A nanobody against thioredoxin from Enterobacterales

The surface this nanobody covers on thioredoxin from Enterobacterales is a patch of helices and loops, where a tryptophan and a histidine lie among glutamates and an arginine. All structures and binding changes described here are computed, not measured, and reflect how favorable each variant's predicted interface appears.

Target sequence: MAEMKDYSENNFHEVEWEEGISVVRFHAPWCPPCRSSSDVFEKFAEGLDASVHAGRVNTDTAPALAVRYEIWGLPTVIMFRDGQEVKRINGVKSLSVYRNAFEKI

Starting nanobody: QVKLEESGGGLVQAGGSLRLSCAASGSTVIFSIRGWFRQAPGKEREFVADIYWDDGSAYYADSVKGRFTIYRDNYKNTVYLQMNSLKPEDTAVYYCNAKSEETGKIYWGQGTQVTVSS

This is the structural model for those sequences.
Amino acid sequence: MAEMKDYSENNFHEVEWEEGISVVRFHAPWCPPCRSSSDVFEKFAEGLDASVHAGRVNTDTAPALAVRYEIWGLPTVIMFRDGQEVKRINGVKSLSVYRNAFEKI
Amino acid sequence: QVKLEESGGGLVQAGGSLRLSCAASGSTVIFSIRGWFRQAPGKEREFVADIYWDDGSAYYADSVKGRFTIYRDNYKNTVYLQMNSLKPEDTAVYYCNAKSEETGKIYWGQGTQVTVSS
Repeated sequence: MAEMKDYSENNFHEVEWEEGISVVRFHAPWCPPCRSSSDVFEKFAEGLDASVHAGRVNTDTAPALAVRYEIWGLPTVIMFRDGQEVKRINGVKSLSVYRNAFEKI
Repeated sequence: QVKLEESGGGLVQAGGSLRLSCAASGSTVIFSIRGWFRQAPGKEREFVADIYWDDGSAYYADSVKGRFTIYRDNYKNTVYLQMNSLKPEDTAVYYCNAKSEETGKIYWGQGTQVTVSS
């Protein structure tokens, strides 16, 4: 079971430069849809192989990442392969949406 | 094909300075981000610094903050790493890398040895 990592500008290189797959959820404390849907993403991440980097970015504490990845709404999930964005999922979605997206990357 | 070539490594006493260079050649590929990693004997390769091409933002590993500076020269297609106040624990092979803006592909150099004696 991969532990959910808290990413910021200082450690996001772990996503940008690493071979393999990363799944990253952008959120904020003031975001009601983020609070109501966090369990779904956590369940999705729990089902991932330990080699997958799973984590979250708090856009209030890491605003440069929100700007860089053009985060216009929350929550937003981005999936990376070899440091390249390959999938973006905006808004609150079901577990099957995340799992189906992950299988296709 | 894209070639990344590191230079400027060598032997230096603790407290000293070195400047590493990473020249990119052999392609018209535009890079969105360039960086430096290092690998010490018996350890995994670790992040040192990177610089984003679009806004010039630079980020550093905690172990090198305040001592190392990454910067660029667009005309020479070259990225530099100024390393000051060097410590024995900075001893490693230093690798530069670059990420293609168009494809996201990551290119790596062959490495340059930095040895810091006490």

Residues are numbered sequentially along each chain, not by an antibody convention. At the outset, target Trp17 is surrounded by binder Ile33 in CDR1, Phe37 and Phe47 in the framework, Asp50 in CDR2, and Asn97, Lys99 and Ile106 in CDR3. Target Arg68 meets binder Tyr52, Asp54 and Asp55 in CDR2. Each variant is made from, and compared with, the parent sequence, meaning the best design so far.

1. When introduced into this binder, isoleucine 33 to phenylalanine is predicted to impair binding severely. In the parent sequence, this CDR1 side chain rests against target Trp17. The variant cannot be placed reliably on the target, perhaps because a rigid ring fits poorly beside the indole. Isoleucine stays.

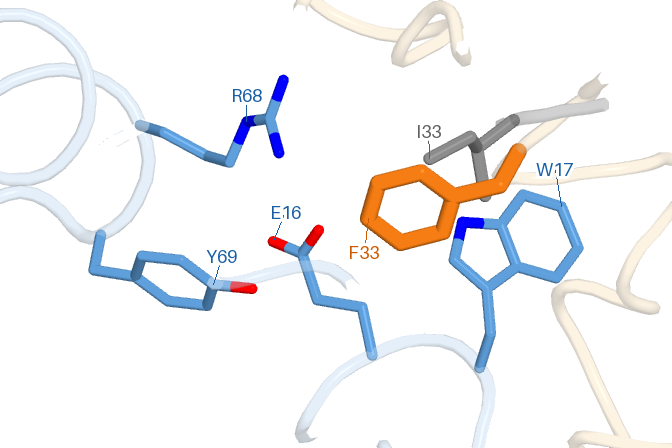
Isoleucine 33 to phenylalanine, with the old side chain in gray, the new one in orange, and target Glu16, Trp17 and Arg68 in blue. In every panel, a dashed line is a polar contact in that particular model; only those that persist from model to model count as bonds in the text.

2. If isoleucine 33 to phenylalanine is combined with tyrosine 52 to arginine, binding is likely to be far poorer. Binder Tyr52 hydrogen-bonds to target Glu16 and lies against target Arg68, where an arginine would bring like charges together. No dependable complex emerges, but the phenylalanine alone already has that effect, so the arginine's share is unknown. Neither change is kept.

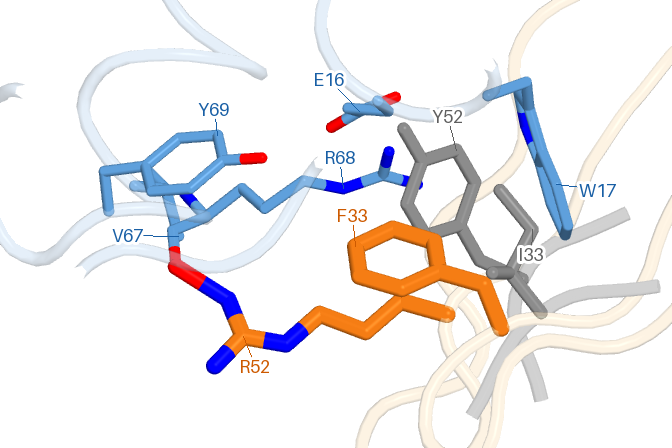
Tyrosine 52 to arginine and isoleucine 33 to phenylalanine, with target Glu16, Trp17 and Arg68.

3. Given isoleucine 33 to methionine and aspartate 50 to threonine, predicted binding rises sharply. Binder Met33 touches target Glu16 as well as Trp17. Binder Thr50 preserves the aspartate's packing and hydrogen bond with target Trp17 and also reaches His13. Elsewhere, binder Tyr59 gains contact with target Asn10, while binder Phe47 leaves the tryptophan. A flexible hydrophobic chain and an uncharged hydrogen-bond partner plausibly suit the indole better, though their contributions cannot be separated. Both enter the parent sequence.

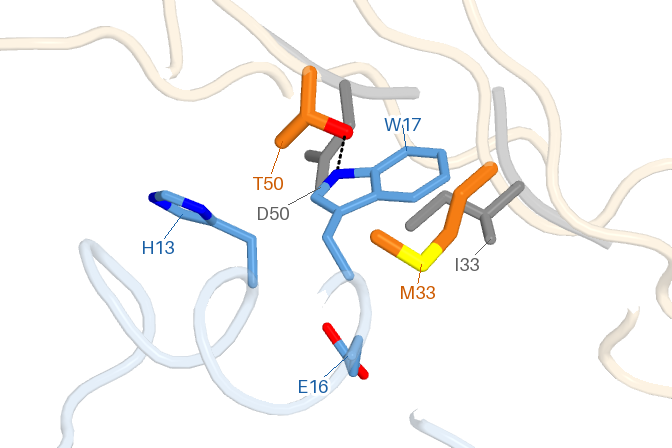
Aspartate 50 to threonine and isoleucine 33 to methionine, with target His13, Glu16 and Trp17.

4. Introduced together, glycine 35 to glutamine and aspartate 55 to arginine are predicted to impair binding greatly. Binder Gly35 in CDR1 just grazes target Trp17, and binder Asp55 forms a salt bridge with target Arg68. The variant has no trustworthy placement, which could reflect crowding at the first site, repulsion at the second, or both. The parent sequence stands.

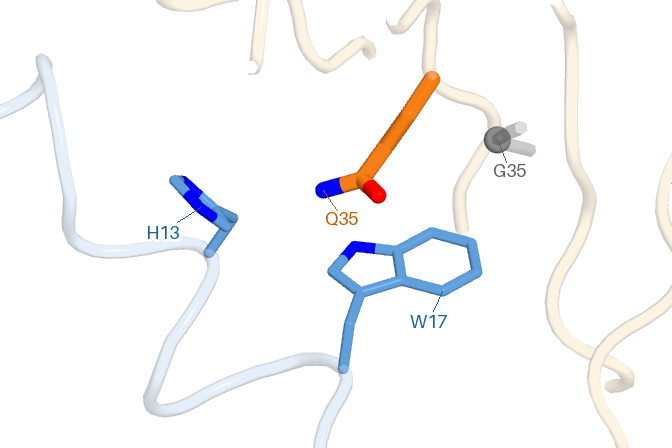
Glycine 35 to glutamine, with target His13 and Trp17.

5. If aspartate 54 to glutamate, glutamate 102 to proline and glycine 104 to isoleucine are made, binding is likely to be poorer. Binder residue 54 keeps its charge but loses its salt bridge to target Arg68, suggesting that chain length matters. In CDR3, Pro102 gives up a faint contact with target Gln84, while Ile104 settles against that glutamine. Binder Thr50 also parts from target His13. The changes are dropped.

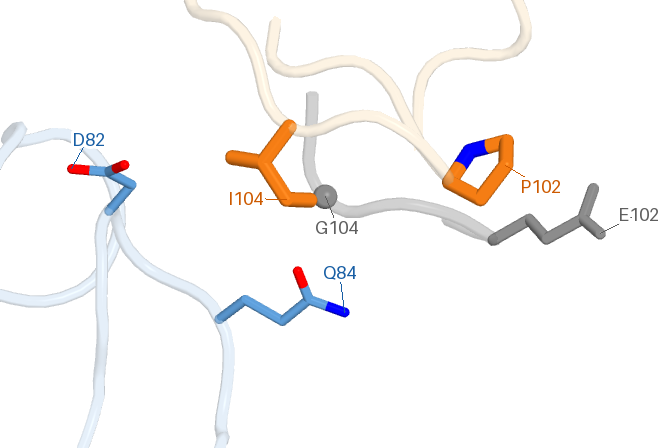
Glycine 104 to isoleucine and glutamate 102 to proline, with target Asp82 and Gln84.

6. With tyrosine 52 to methionine, tyrosine 59 to asparagine and isoleucine 106 to glutamate, predicted binding drops steeply. The complex is too uncertain to read, so explanations rest on the old contacts. Methionine lacks the hydroxyl suited to target Glu16, asparagine offers less surface to target Glu9 and Asn10, and glutamate puts a charge beside target Trp17. None is carried forward.

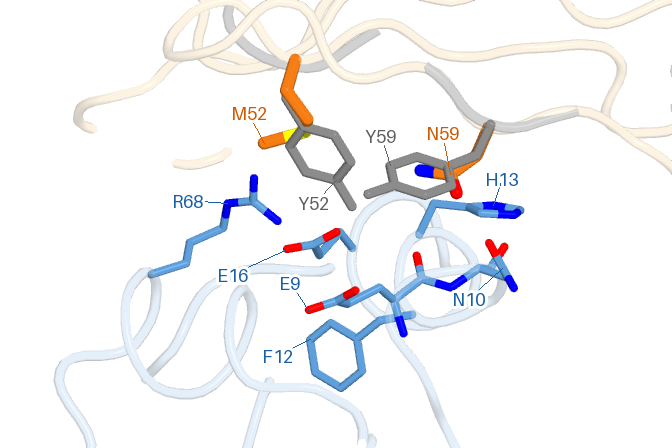
Tyrosine 52 to methionine and tyrosine 59 to asparagine, overlaid on the parent's pose, with target Glu9, Asn10, Glu16 and Arg68.

7. When introduced into this binder, methionine 33 to arginine, threonine 50 to tryptophan and glycine 104 to histidine are expected to impair binding severely. The first two replace direct partners of target Trp17, whereas binder Gly104 only brushes target Asp82 and Gln84. Added charge and bulk around the indole may explain why no convincing complex forms. The variant is set aside.

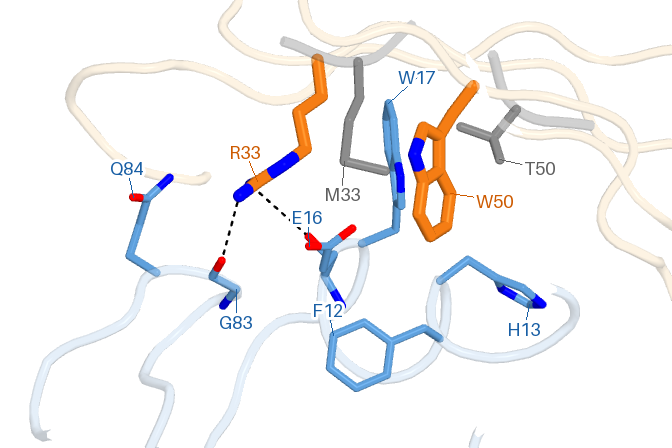
Methionine 33 to arginine and threonine 50 to tryptophan, with target His13, Glu16 and Trp17.

8. If serine 57 is changed to alanine, binding is likely to be comparable. This CDR2 serine makes only glancing contact with target Arg68, and alanine has no lasting partner, so the hydroxyl appears to contribute little in this arrangement. The parent sequence keeps serine.

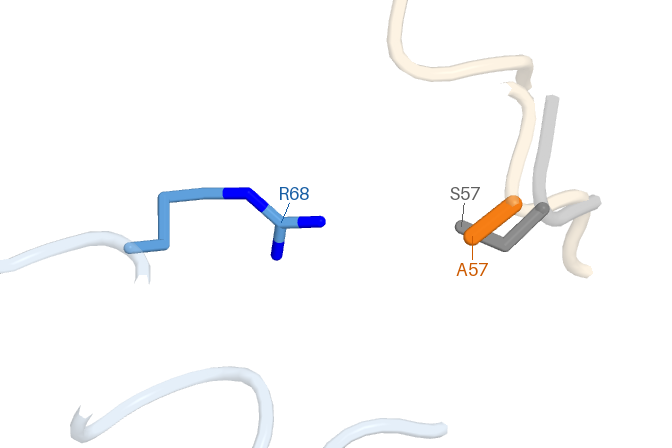
Serine 57 to alanine, with target Arg68.

9. Modelled binding, given aspartate 55 to asparagine and tyrosine 59 to lysine, drops sharply. The salt bridge to target Arg68 dwindles to a slight touch from the neutral amide. Binder Lys59 abandons the tyrosine's contacts with target Glu9 and Asn10 and merely skims Ala64, while binder Thr50 loses target His13. Lost charge pairing and lost packing may both contribute. Neither change is retained.

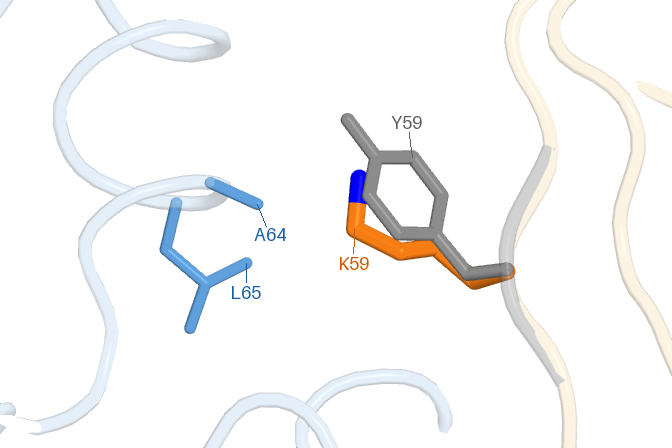
Tyrosine 59 to lysine, with the parent overlaid on the new pose beside target Ala64 and Leu65.

10. Introduced together, arginine 34 to valine, lysine 99 to histidine and threonine 103 to tyrosine are predicted to impair binding greatly. Binder Arg34 in CDR1 and Thr103 in CDR3 scarcely reach target Trp17 and Gln84, respectively. Binder Lys99, however, lies along target Trp17 and hydrogen-bonds to the backbone of target Glu16 and Gly83. A shorter histidine probably cannot do both jobs, although the variant yields no reliable structure to check. The parent sequence is unchanged.

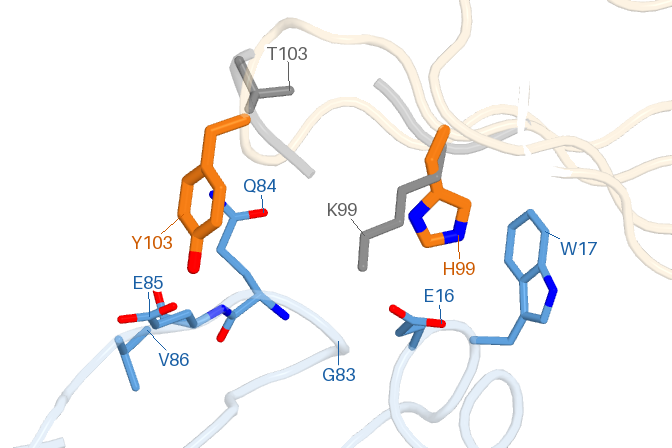
Lysine 99 to histidine and threonine 103 to tyrosine, overlaid on the parent's pose, with target Glu16, Trp17, Gly83 and Gln84.

11. If asparagine 97 is changed to serine, binding is likely to be much the same. Either side chain at this CDR3 position touches target Trp17, so the site seems to accept a smaller polar residue. Asparagine stays.

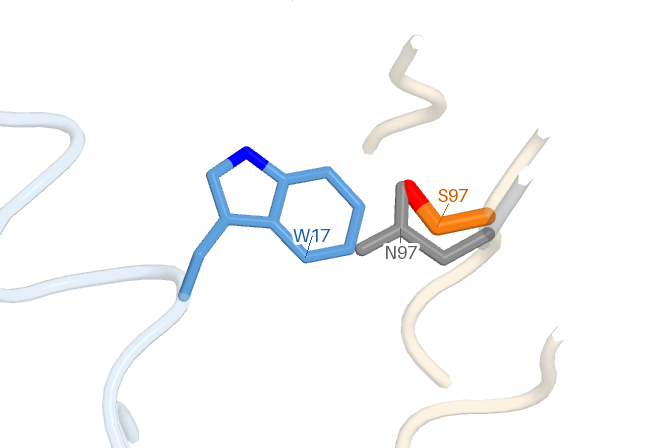
Asparagine 97 to serine, with target Trp17.

12. Given glycine 35 to phenylalanine and glycine 104 to alanine, predicted binding falls steeply. The two binder glycines make only marginal contacts, the first with target Trp17 and the second with target Asp82 and Gln84. The variant finds no well-defined position, possibly because it loses room or backbone freedom that glycine provides. Both glycines remain.

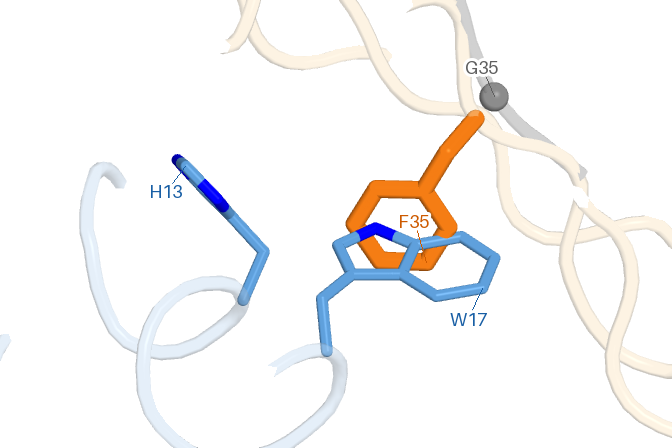
Glycine 35 to phenylalanine, overlaid on the parent's pose, with target His13 and Trp17.

13. When introduced into this binder, arginine 34 to methionine, tyrosine 52 to histidine and tyrosine 59 to leucine are predicted to improve binding. The nanobody shifts on the target. Its Leu59 keeps contact with target Glu9 and exchanges Asn10 for the helical residues Ala64, Leu65 and Arg68. Binder His52 lacks the tyrosine's link to target Glu16, but both it and binder Ser57 hydrogen-bond to and press against target Arg68. Binder Met34, like the arginine, hardly reaches target Trp17. Binder Thr50 loses target His13, and binder Lys99 its bond to target Gly83. The new hydrophobic and polar contacts may outweigh these losses, though no change is tested alone. All three join the parent sequence.

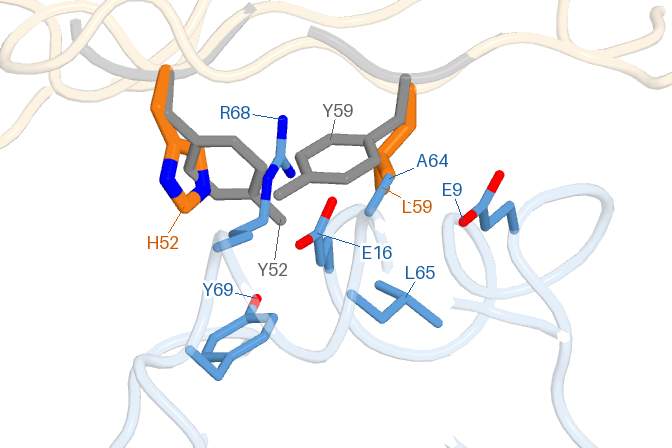
Tyrosine 59 to leucine and tyrosine 52 to histidine, with the earlier binder overlaid on the new pose beside target Glu9, Glu16, Ala64, Leu65 and Arg68.

14. If serine 100 is changed to alanine, binding is likely to be comparable. Neither residue at this CDR3 position engages the target consistently. The backbone of binder Glu101 gains a hydrogen bond to target Gln84, without evident benefit. Serine is retained.

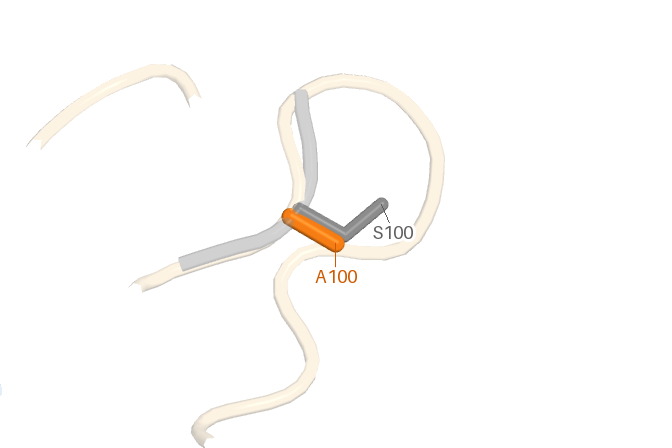
Serine 100 to alanine, with no target residue near enough to draw.

15. Predicted binding, given tryptophan 53 to phenylalanine, rises greatly. Neither ring at this CDR2 position holds a steady contact with the target, so direct contacts do not explain the gain. The smaller ring may let the loop settle differently: binder His52 now lies against target Glu16 and moves its hydrogen bond there from Arg68, while binder Phe37 reaches target His13. Binder Ser57 loses its hydrogen bonds to target Arg68. The change is carried forward.

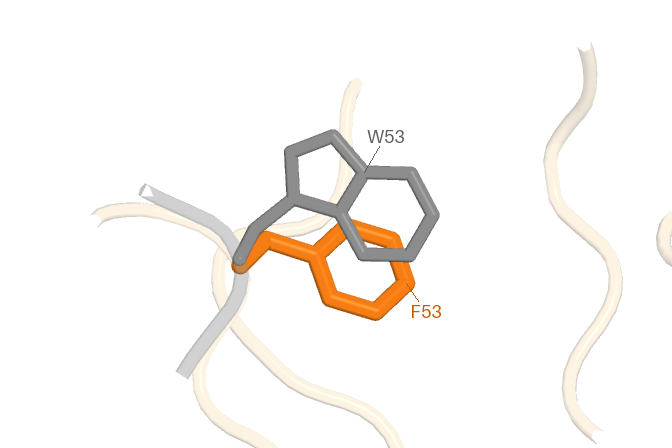
Tryptophan 53 to phenylalanine, with no target residue near enough to draw.

16. Introduced together, aspartate 54 to glutamate and aspartate 55 to leucine are expected to impair binding severely. Neither position now forms a salt bridge with target Arg68, although the leucine still touches it. Binder His52 also loses hold of target Glu16 and Arg68. New contacts with that arginine from binder Ser57 and Leu59 apparently cannot compensate. The aspartates stay.

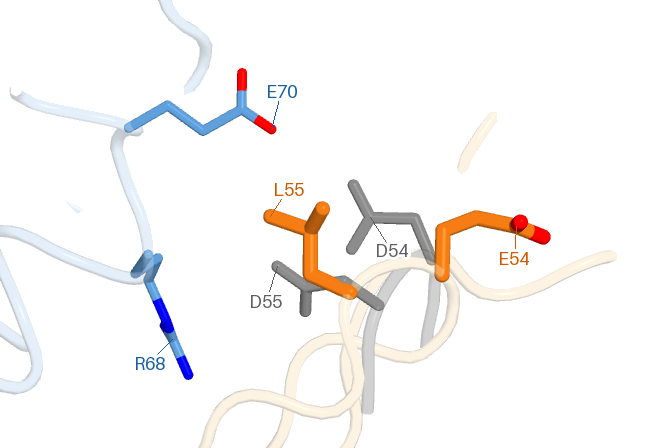
Aspartate 55 to leucine and aspartate 54 to glutamate, with target Arg68 and Glu70.

17. If histidine 52 is changed to arginine, binding is likely to be poorer. The new side chain leaves target Glu16 and hydrogen-bonds to the backbone of target Arg68, bringing the positive charges close together. Binder Asp54 and Asp55 lose their salt bridges, which suggests that the added charge disrupts the network around the target arginine. Histidine is kept.

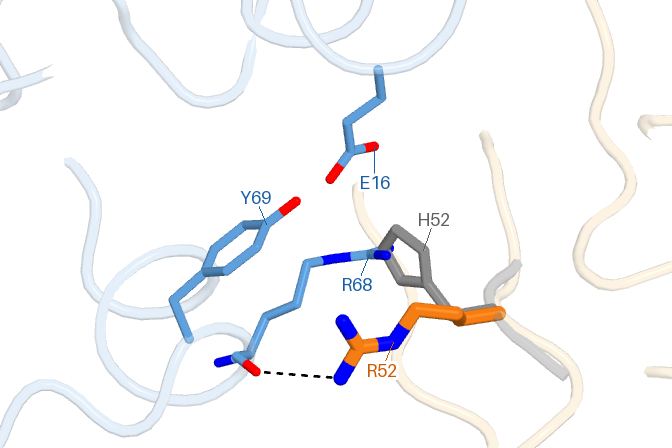
Histidine 52 to arginine, with target Glu16, Arg68 and Tyr69.

The best design is variant 15, which is predicted to bind far better than the starting nanobody and has a confidently modelled interface. It differs from the start by carrying Met33, Met34, Thr50, His52, Phe53 and Leu59.

Final nanobody: QVKLEESGGGLVQAGGSLRLSCAASGSTVIFSMMGWFRQAPGKEREFVATIHFDDGSALYADSVKGRFTIYRDNYKNTVYLQMNSLKPEDTAVYYCNAKSEETGKIYWGQGTQVTVSS

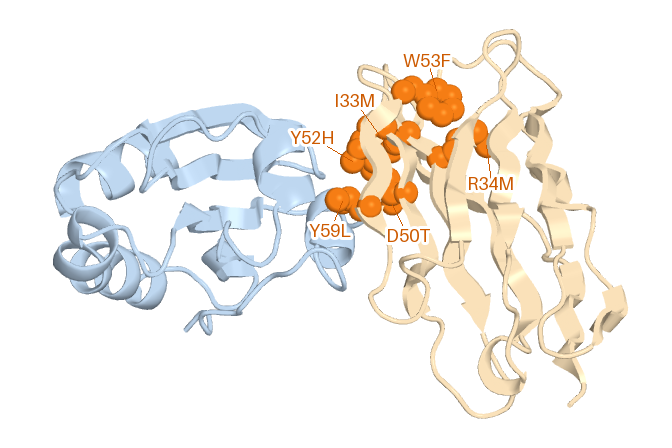
The whole final complex, with the target in pale blue, the binder in pale orange, and side chains that differ from the start as orange spheres.

The predictions favor a binder that encloses target Trp17 without crowding it. On the binder, that means flexible, hydrophobic Met33 together with small, hydrogen-bonding Thr50, nonpolar Phe37 and Ile106, and a long Lys99 that also reaches the target backbone. Asparagine or serine serves at position 97. Phenylalanine at 33 is disfavored, as are the tested combinations that replace Gly35 or add charge or bulk at 33, 50 or 106.

Around target Arg68, the predictions favor short acidic side chains at binder positions 54 and 55, with a hydrogen-bonding ring at 52 that spans target Glu16 and Arg68. They disfavor arginine at 52, and every variant replacing either aspartate fares worse, though always alongside other changes. Binder Leu59, part of a favored combination, offers a hydrophobic match for target Ala64 and Leu65. At binder position 53, phenylalanine is preferred to tryptophan, even though neither steadily touches the target.